The target is a DUF4440 domain-containing protein from Planctomycetota.

Target sequence: MITADDVMELGLEFWELTSTHAPMESVRSMFITPTILIPSGELMSLETHHAMHRGFRDQSHVWRTMNVQTISEAPQRVLAVGSVDWTASFTNGRPGRIQAVVGETWVIERGSDDRLRWTMYWSNSIDLAEGSAEFDPDT

Starting minibinder: DFLDLDIMKEILNFILNNDPKDDDLRPQYKRIAKTIFKILEDYGDFDDDDDETAKLIKKAKKIIK

Backbone model:
């Protein structure tokens, strides 16, 4: 059974790898299809997402909520919907800090190797807090 | 990159048939469903011969509006 704790651990592992700019191979193995959906539902390749995060430093991800609902038992698949506090500074000298609540909508599948992988990774909303630096991935 | 419409239909069907018990989650489900419906409108084939897809789209139109 895929639990909310399992999903939250997977997310934190991925965000650690993106925040430390790990080799692409490390993050690709976590995905069935290496794509990210931005809030509009448009596709971004995992490679593009990884490259974009090179523009950020001192990133923090702290879970607020995570709800997991089983959508299939064979294979084990869950719909995971939650929200995370995301903060980040910029690497290019730009002042300020992103402070956002990010809505995450994920489909996660357990493979025959017992590993959890994303079938769909969608950051469905990015709601900037008061005082946050501007950020809009849909523009 | 290729968008998997079958996964989108599966998620939409699940969301439309499974009300979340958390009141804070319900608006997020609606937001997700609206976006998936728009994706299906833009890229999907609303083929009359596919009864299950047609039923899903009809149900989505009632709930999402």
């Amino acid at each position: 059974m895929i639990t909310a704790d399992d999903v939250m651990e997977l997310g934190l592992e991925f965000w650690e790898l993106t925040s430390t700019h790990a080799p692409m191979e490390s993050v690709r193995s976590m995905f069935i299809t290496p794509t990210i959906l931005i809030p509009s539902g448009e596709l971004m390749s995992l490679e593009t997402h990884h490259a974009m995060h090179r523009g950020f430093r001192d990133q923090s991800h702290v879970w607020r909520t995570m709800n997991v609902q089983t959508i299939s038992e064979a294979p084990q698949r869950v719909l995971a919907v939650g929200s995370v506090d995301w903060t980040a500074s910029f690497t290019n000298g730009r002042p300020g800090r992103i402070q956002a609540v990010v809505g995450e909508t994920w489909v996660i599948e357990r493979g025959s190797d017992d590993r959890l992988r994303w079938t769909m990774y969608w950051s469905n909303s990015i709601d900037l807090a008061e005082g946050s630096a501007e950020f809009d991935p849909d523009t | 990159d290729f968008l998997d419409l079958d996964i989108m239909k599966e998620i939409l069907n699940f969301i439309l048939n499974n009300d979340p018990k958390d009141d804070d989650l319900r608006p997020q489900y609606k937001r997700i469903a609206k976006t998936i419906f728009k994706i299906l409108e833009d890229y999907g084939d609303f083929d009359d011969d596919d009864d299950e897809t047609a039923k899903l789209i009809k149900k989505a139109k009632k709930i999402i509006k």

All structures and outcomes here are computed, and none has been confirmed by experiment.

The first trial is Gln28Glu, in the binder's second helix, where the glutamine rests against target Val81 and hydrogen-bonds to the backbone of Gly82. The replacement may make the binder more potent than the starting design, and it becomes the template, the best design so far. Glu28 only grazes Val81, but the binder shifts, and its Phe2 and Asp19 gain backbone hydrogen bonds to target Thr35 and Gln69. The benefit probably comes from this reseating.

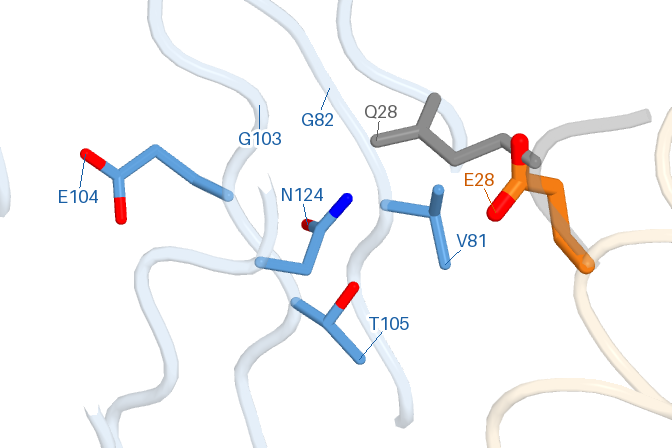
Gln28Glu near target Val81, Gly82 and Thr105, with the old side chain gray, the new one orange and target residues blue. Each close-up shows one of several predicted models, with close polar atoms joined by dashes; the text follows the consensus of the predictions, so the two can differ.

Next comes Phe2Leu+Glu10Lys+Glu28Leu. Besides its backbone bond, Phe2 lies against target Leu43 and Ser45; Glu10 forms a salt bridge with target Arg77, and Glu28 grazes Val81. The prediction is a large affinity loss, with no reliable placement of the binder. A lysine facing Arg77 would turn attraction into repulsion, though any of the replacements could be responsible.

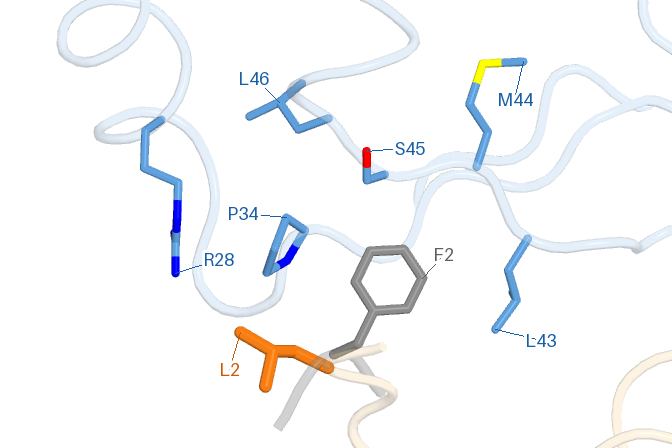
Phe2Leu, laid onto the earlier design's pose, near target Pro34, Leu43 and Ser45.

Phe2Met+Glu10Arg+Phe14Asp revisits the residues at target Leu43 and Arg77 and adds Phe14, whose ring in the first helix covers target Gln69, Thr70 and Ile71. Set against the template, this variant is predicted to be a weaker binder. In a shifted pose, Met2 just reaches target Thr33, Arg10 hydrogen-bonds to the backbone of Glu73, and Asp14 bonds to Ser72. These polar contacts apparently do not repay the lost salt bridge and aromatic packing.

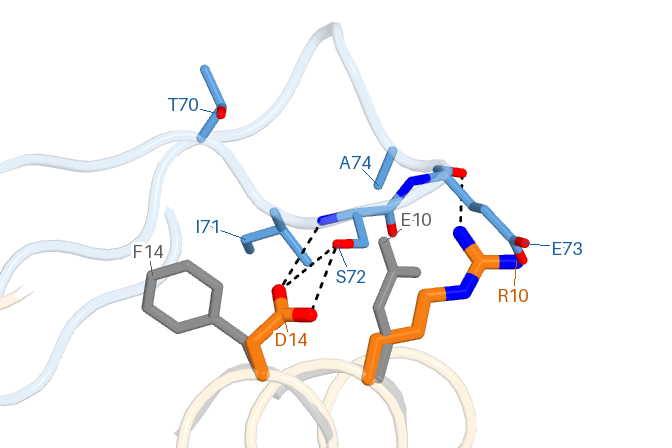
Phe14Asp and Glu10Arg near target Ile71, Ser72 and Glu73, with the old binder laid onto the new pose.

In Leu3Lys+Arg31Tyr+Ile39Lys, the original Leu3 brushes target Thr35 and Leu43, Arg31 hydrogen-bonds to Thr105 while lying along Trp122 and Asn124, and Ile39 touches Leu37. Introduced into the template, the set produces a large loss in modelled binding, and no dependable pose emerges. Charges beside the target's leucines may be costly, as may losing the arginine.

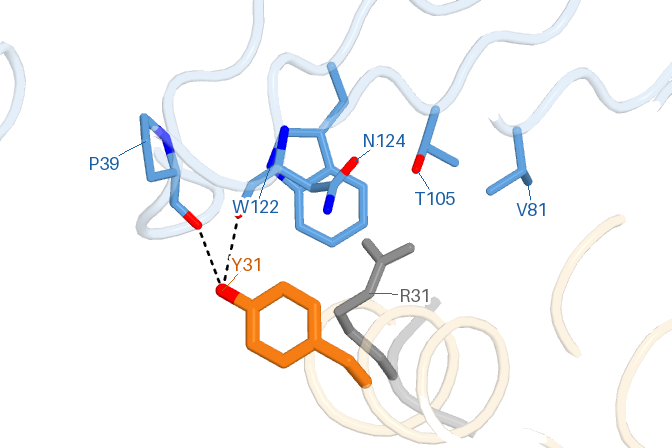
Arg31Tyr near target Thr105, Trp122 and Asn124.

Phe14Val, on its own, removes the ring over target Gln69, Thr70 and Ile71. It may leave the binder about as potent as the template, which stays unchanged. Val14 contacts Gln69 and Leu79, and a shift brings binder Ile11 onto Leu79 and Ile7 onto Met120. Repacking seems to compensate for the smaller hydrophobic side chain.

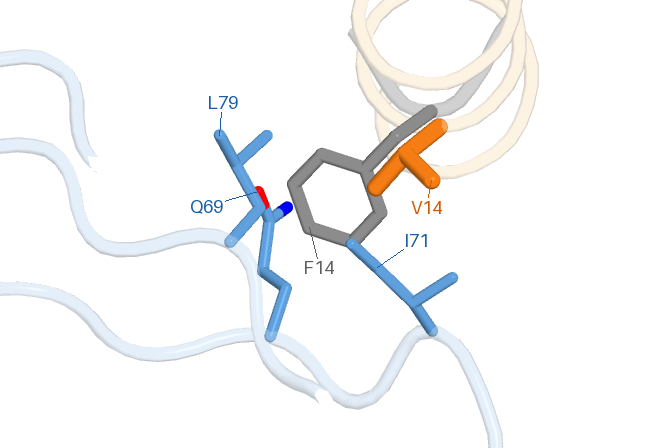
Phe14Val near target Gln69, Ile71 and Leu79, with the old binder laid onto the new pose.

Glu10Ser+Ile11Thr alters neighbors in the first helix, one paired with target Arg77 and the other touching Val107. Predicted affinity falls steeply, and the model cannot settle on a pose. Giving up a salt bridge while putting a hydroxyl against a nonpolar surface is a plausible cause, but the two effects cannot be separated.

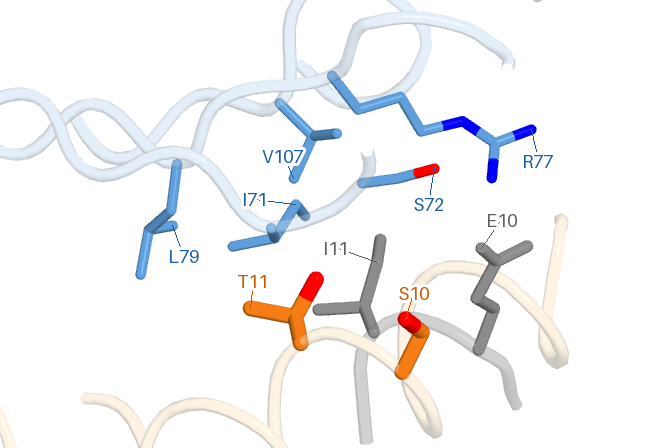
Ile11Thr and Glu10Ser near target Arg77, Leu79 and Val107.

Tyr43Trp enlarges a second-helix residue that leans on the target's Leu43. The variant is computed to be a much weaker binder than the template. The tryptophan finds no lasting contact, and the backbone bonds from binder Phe2 to target Thr35 and from Asp19 and Lys21 to Gln69 disappear. Those bonds also vanish with Phe14Val, so they alone do not explain the drop; the larger ring may simply fit poorly.

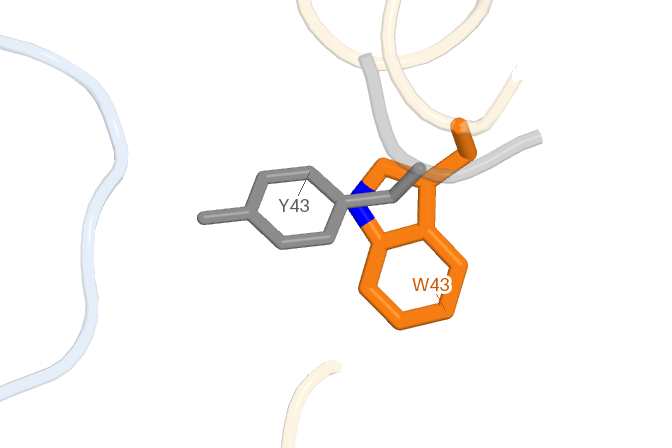
Tyr43Trp, with the old binder laid onto the new pose and no target residue close enough to draw.

Lys21Tyr+Asp22Asn+Ile32Val changes both a loop and the second helix. Lys21 makes its backbone bond to target Gln69, Asp22 skims Asn67, and Ile32 sits among Leu79, Thr105 and Trp122. Together the replacements produce a large loss in predicted binding. The binder moves, both loop residues disengage, and Val32 keeps only Thr105. Lost loop anchoring and thinner packing could each contribute.

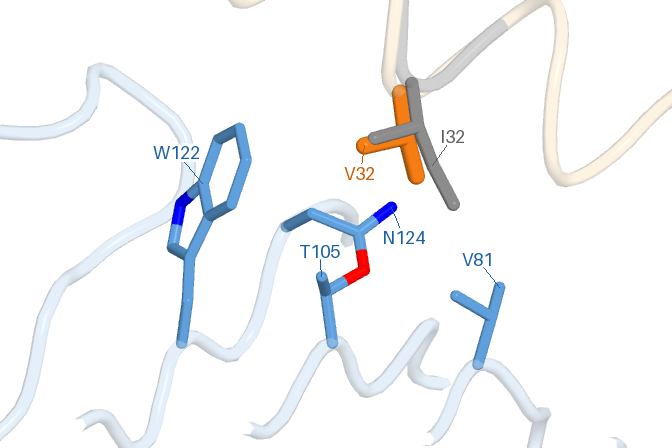
Ile32Val near target Val81, Thr105 and Trp122, with the old binder laid onto the new pose.

Tyr29Asn+Ile39Val shortens the tyrosine that hydrogen-bonds to target Gln69 and touches Leu79, along with the isoleucine against Leu37. The pair may render the binder far less potent, and its position becomes uncertain. Asparagine can still hydrogen-bond but probably lacks the reach, while valine offers less nonpolar surface.

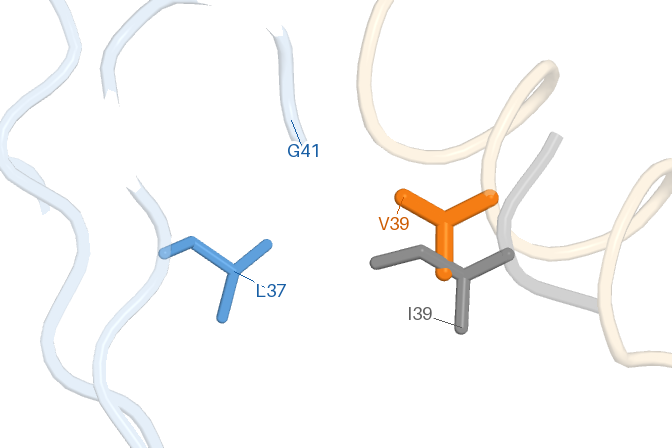
Ile39Val near target Leu37 and Gly41.

Arg31Phe tests by itself the arginine that bonds to target Thr105 and lies along Trp122 and Asn124. The predicted result is a large affinity loss. Phe31 retains only Trp122, and binder Leu25 comes off target Val81. This partly polar site seems to prefer a flexible, hydrogen-bonding side chain to a ring, which also fits the earlier variant containing Arg31Tyr.

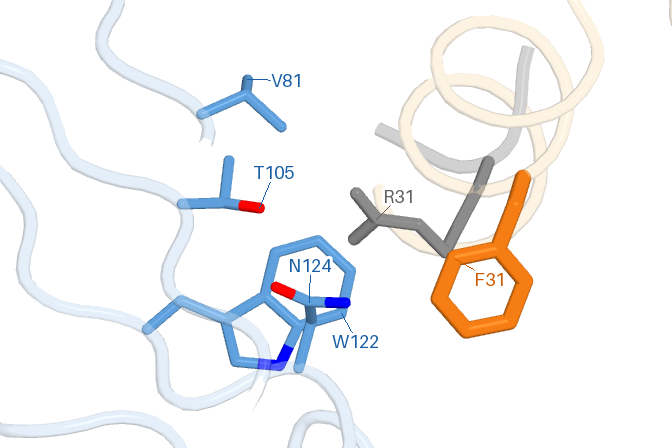
Arg31Phe near target Thr105, Trp122 and Asn124.

Ile15Val+Ile32Trp replaces two residues that touch target Leu79, with Ile32 also meeting Thr105 and Trp122. Against the template, the variant is expected to bind far more weakly, and no trustworthy pose is found. Tryptophan may be too bulky where the helix lies against the target's strands, although Val15 is not tested separately.

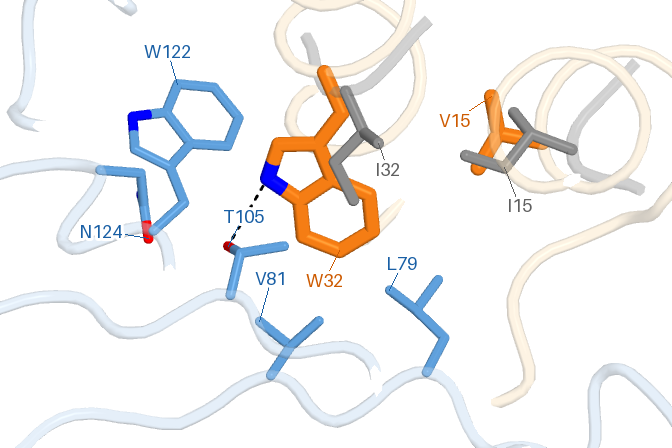
Ile32Trp and Ile15Val near target Leu79, Thr105 and Trp122.

Met8Lys changes a first-helix residue that nestles against target Met120. In the template it produces a loss in modelled binding. Lys8 holds no consistent contact, and the binder adopts a different pose. Lysine has a similar length, but its charged tip probably cannot take methionine's place on this nonpolar patch.

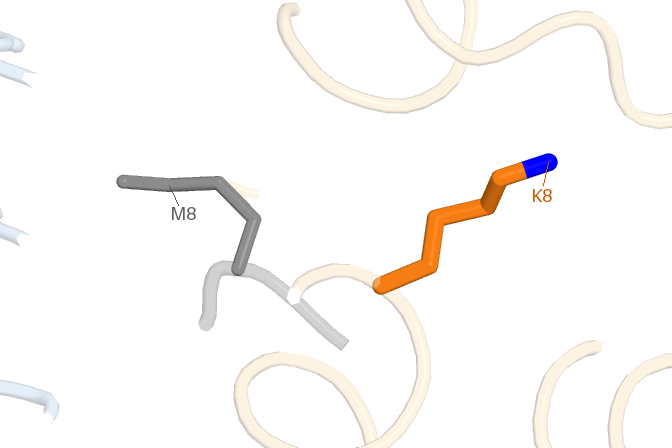
Met8Lys, with the old binder laid onto the new pose and no target residue close enough to draw.

Asp24Glu+Ile32Thr pairs a loop residue that has no stable target contact with the isoleucine among Leu79, Thr105 and Trp122. The combination may make the binder more potent, and it becomes the template. Glu24 lightly touches target Arg64 and Thr65, while Thr32 hydrogen-bonds to Thr105 and still meets Trp122. The pose shifts, moving binder Met8 from Met120 to Trp122. Threonine's hydroxyl offers a bond that valine, of similar size, cannot make, but Glu24 may share the credit.

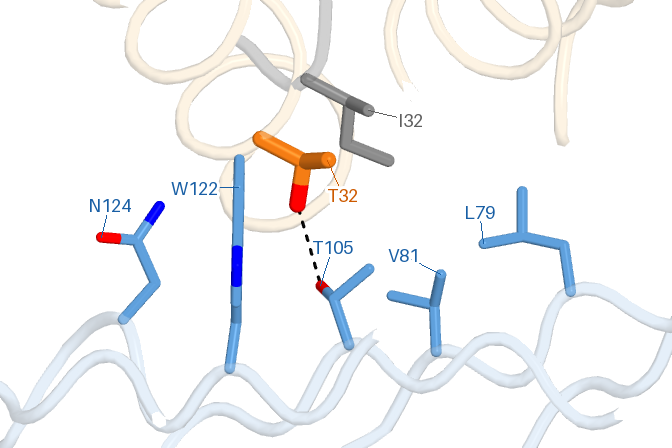
Ile32Thr near target Leu79, Thr105 and Trp122.

Asp1Gly removes the N-terminal side chain, which only skims target Thr33 and Pro34. Predicted affinity drops sharply. Gly1 makes no lasting contact, and binder Phe2 loses its backbone bond to Thr35. Glycine may loosen the terminus, though the contacts hardly account for so large an effect.

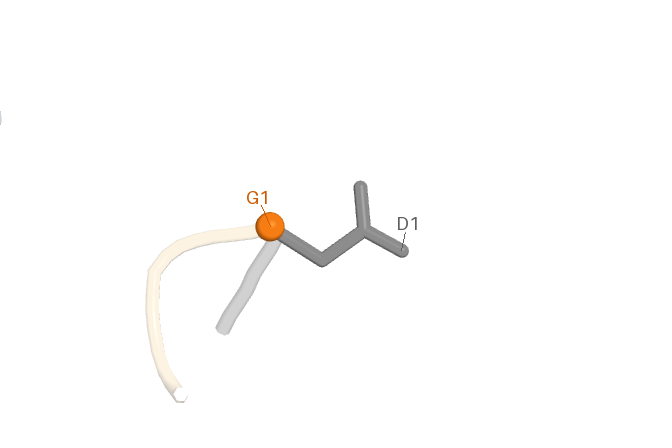
Asp1Gly, with the old binder laid onto the new pose and no target residue close enough to draw.

In Phe14Val+Tyr29Phe, the template's Phe14 covers target Gln69, Ile71 and Leu79, while Tyr29 hydrogen-bonds to Asn67 and Gln69 and touches Val81. This variant is predicted to be a much weaker binder. Val14 keeps Ile71 and Leu79, and Phe29 touches the tyrosine's partners without hydrogen bonds. As the pose shifts, binder Phe2 leaves target Thr35 and Leu43. Phe14Val alone was roughly neutral, so suspicion falls on the missing hydroxyl, though that test used an earlier template.

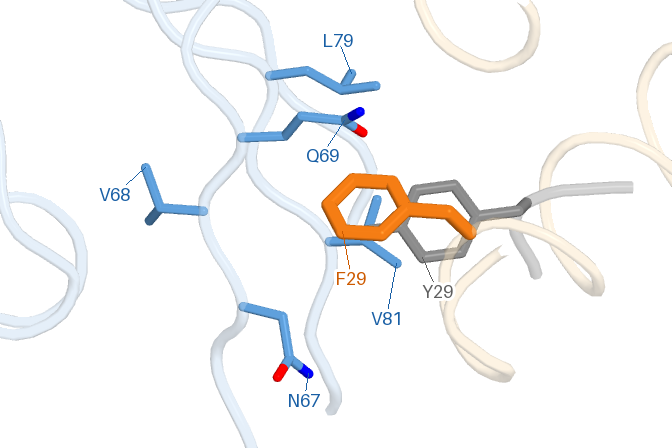
Tyr29Phe near target Asn67, Gln69 and Val81.

Leu3Ile+Ile11Val+Lys61Glu changes the leucine on target Leu43, the isoleucine on Leu79 and Val107, and a third-helix lysine without a regular target contact. The set produces a gain in predicted binding and is carried forward. Ile3 keeps Leu43, Val11 keeps Leu79, and Glu61 stays uninvolved. Binder Ile7 now reaches target Val107 and Thr119, and Glu10 adds contact with Ile71. A smaller, still nonpolar residue at 11 may let the helix settle better, but no single replacement can be credited.

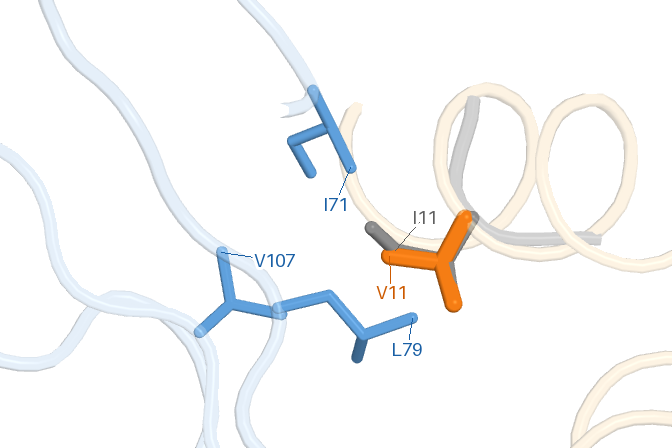
Ile11Val near target Ile71, Leu79 and Val107.

That template is the best design overall, carrying Leu3Ile+Ile11Val+Asp24Glu+Gln28Glu+Ile32Thr+Lys61Glu. Its interface is modelled with confidence, and it is predicted to bind far better than the start.

Final sequence: DFIDLDIMKEVLNFILNNDPKDDELRPEYKRTAKTIFKILEDYGDFDDDDDETAKLIKKAEKIIK

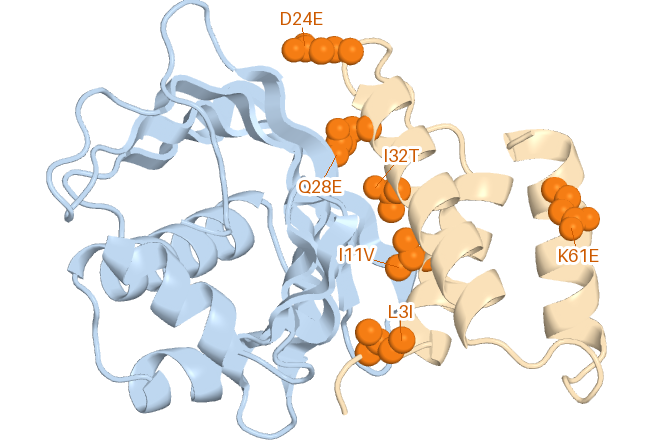
The final complex, with the target pale blue, the binder pale orange and side chains that differ from the start shown as orange spheres.

The predictions favor a binder that lays two helices across the target's strands, with nonpolar side chains on its hydrophobic patches. Binder Phe2 and Ile3 cover target Leu43, Ile7 meets Val107, Val11 and Phe14 meet Leu79, and Met8, Ile36 and Ile39 gather around Trp122. Among these, they favor specific polar partners: binder Glu10 for target Arg77, Tyr29 for Asn67 and Gln69, Glu28 for Ser125, Arg31 beside Asn124, and a small hydroxyl-bearing residue at 32 for Thr105.

Single replacements argue against lysine at binder position 8, phenylalanine at 31, tryptophan at 43 and glycine at 1. With less certainty, the combined trials also disfavor losing the acid at 10 or the tyrosine at 29, putting polar residues at 11 or 14, and adding bulk at 32.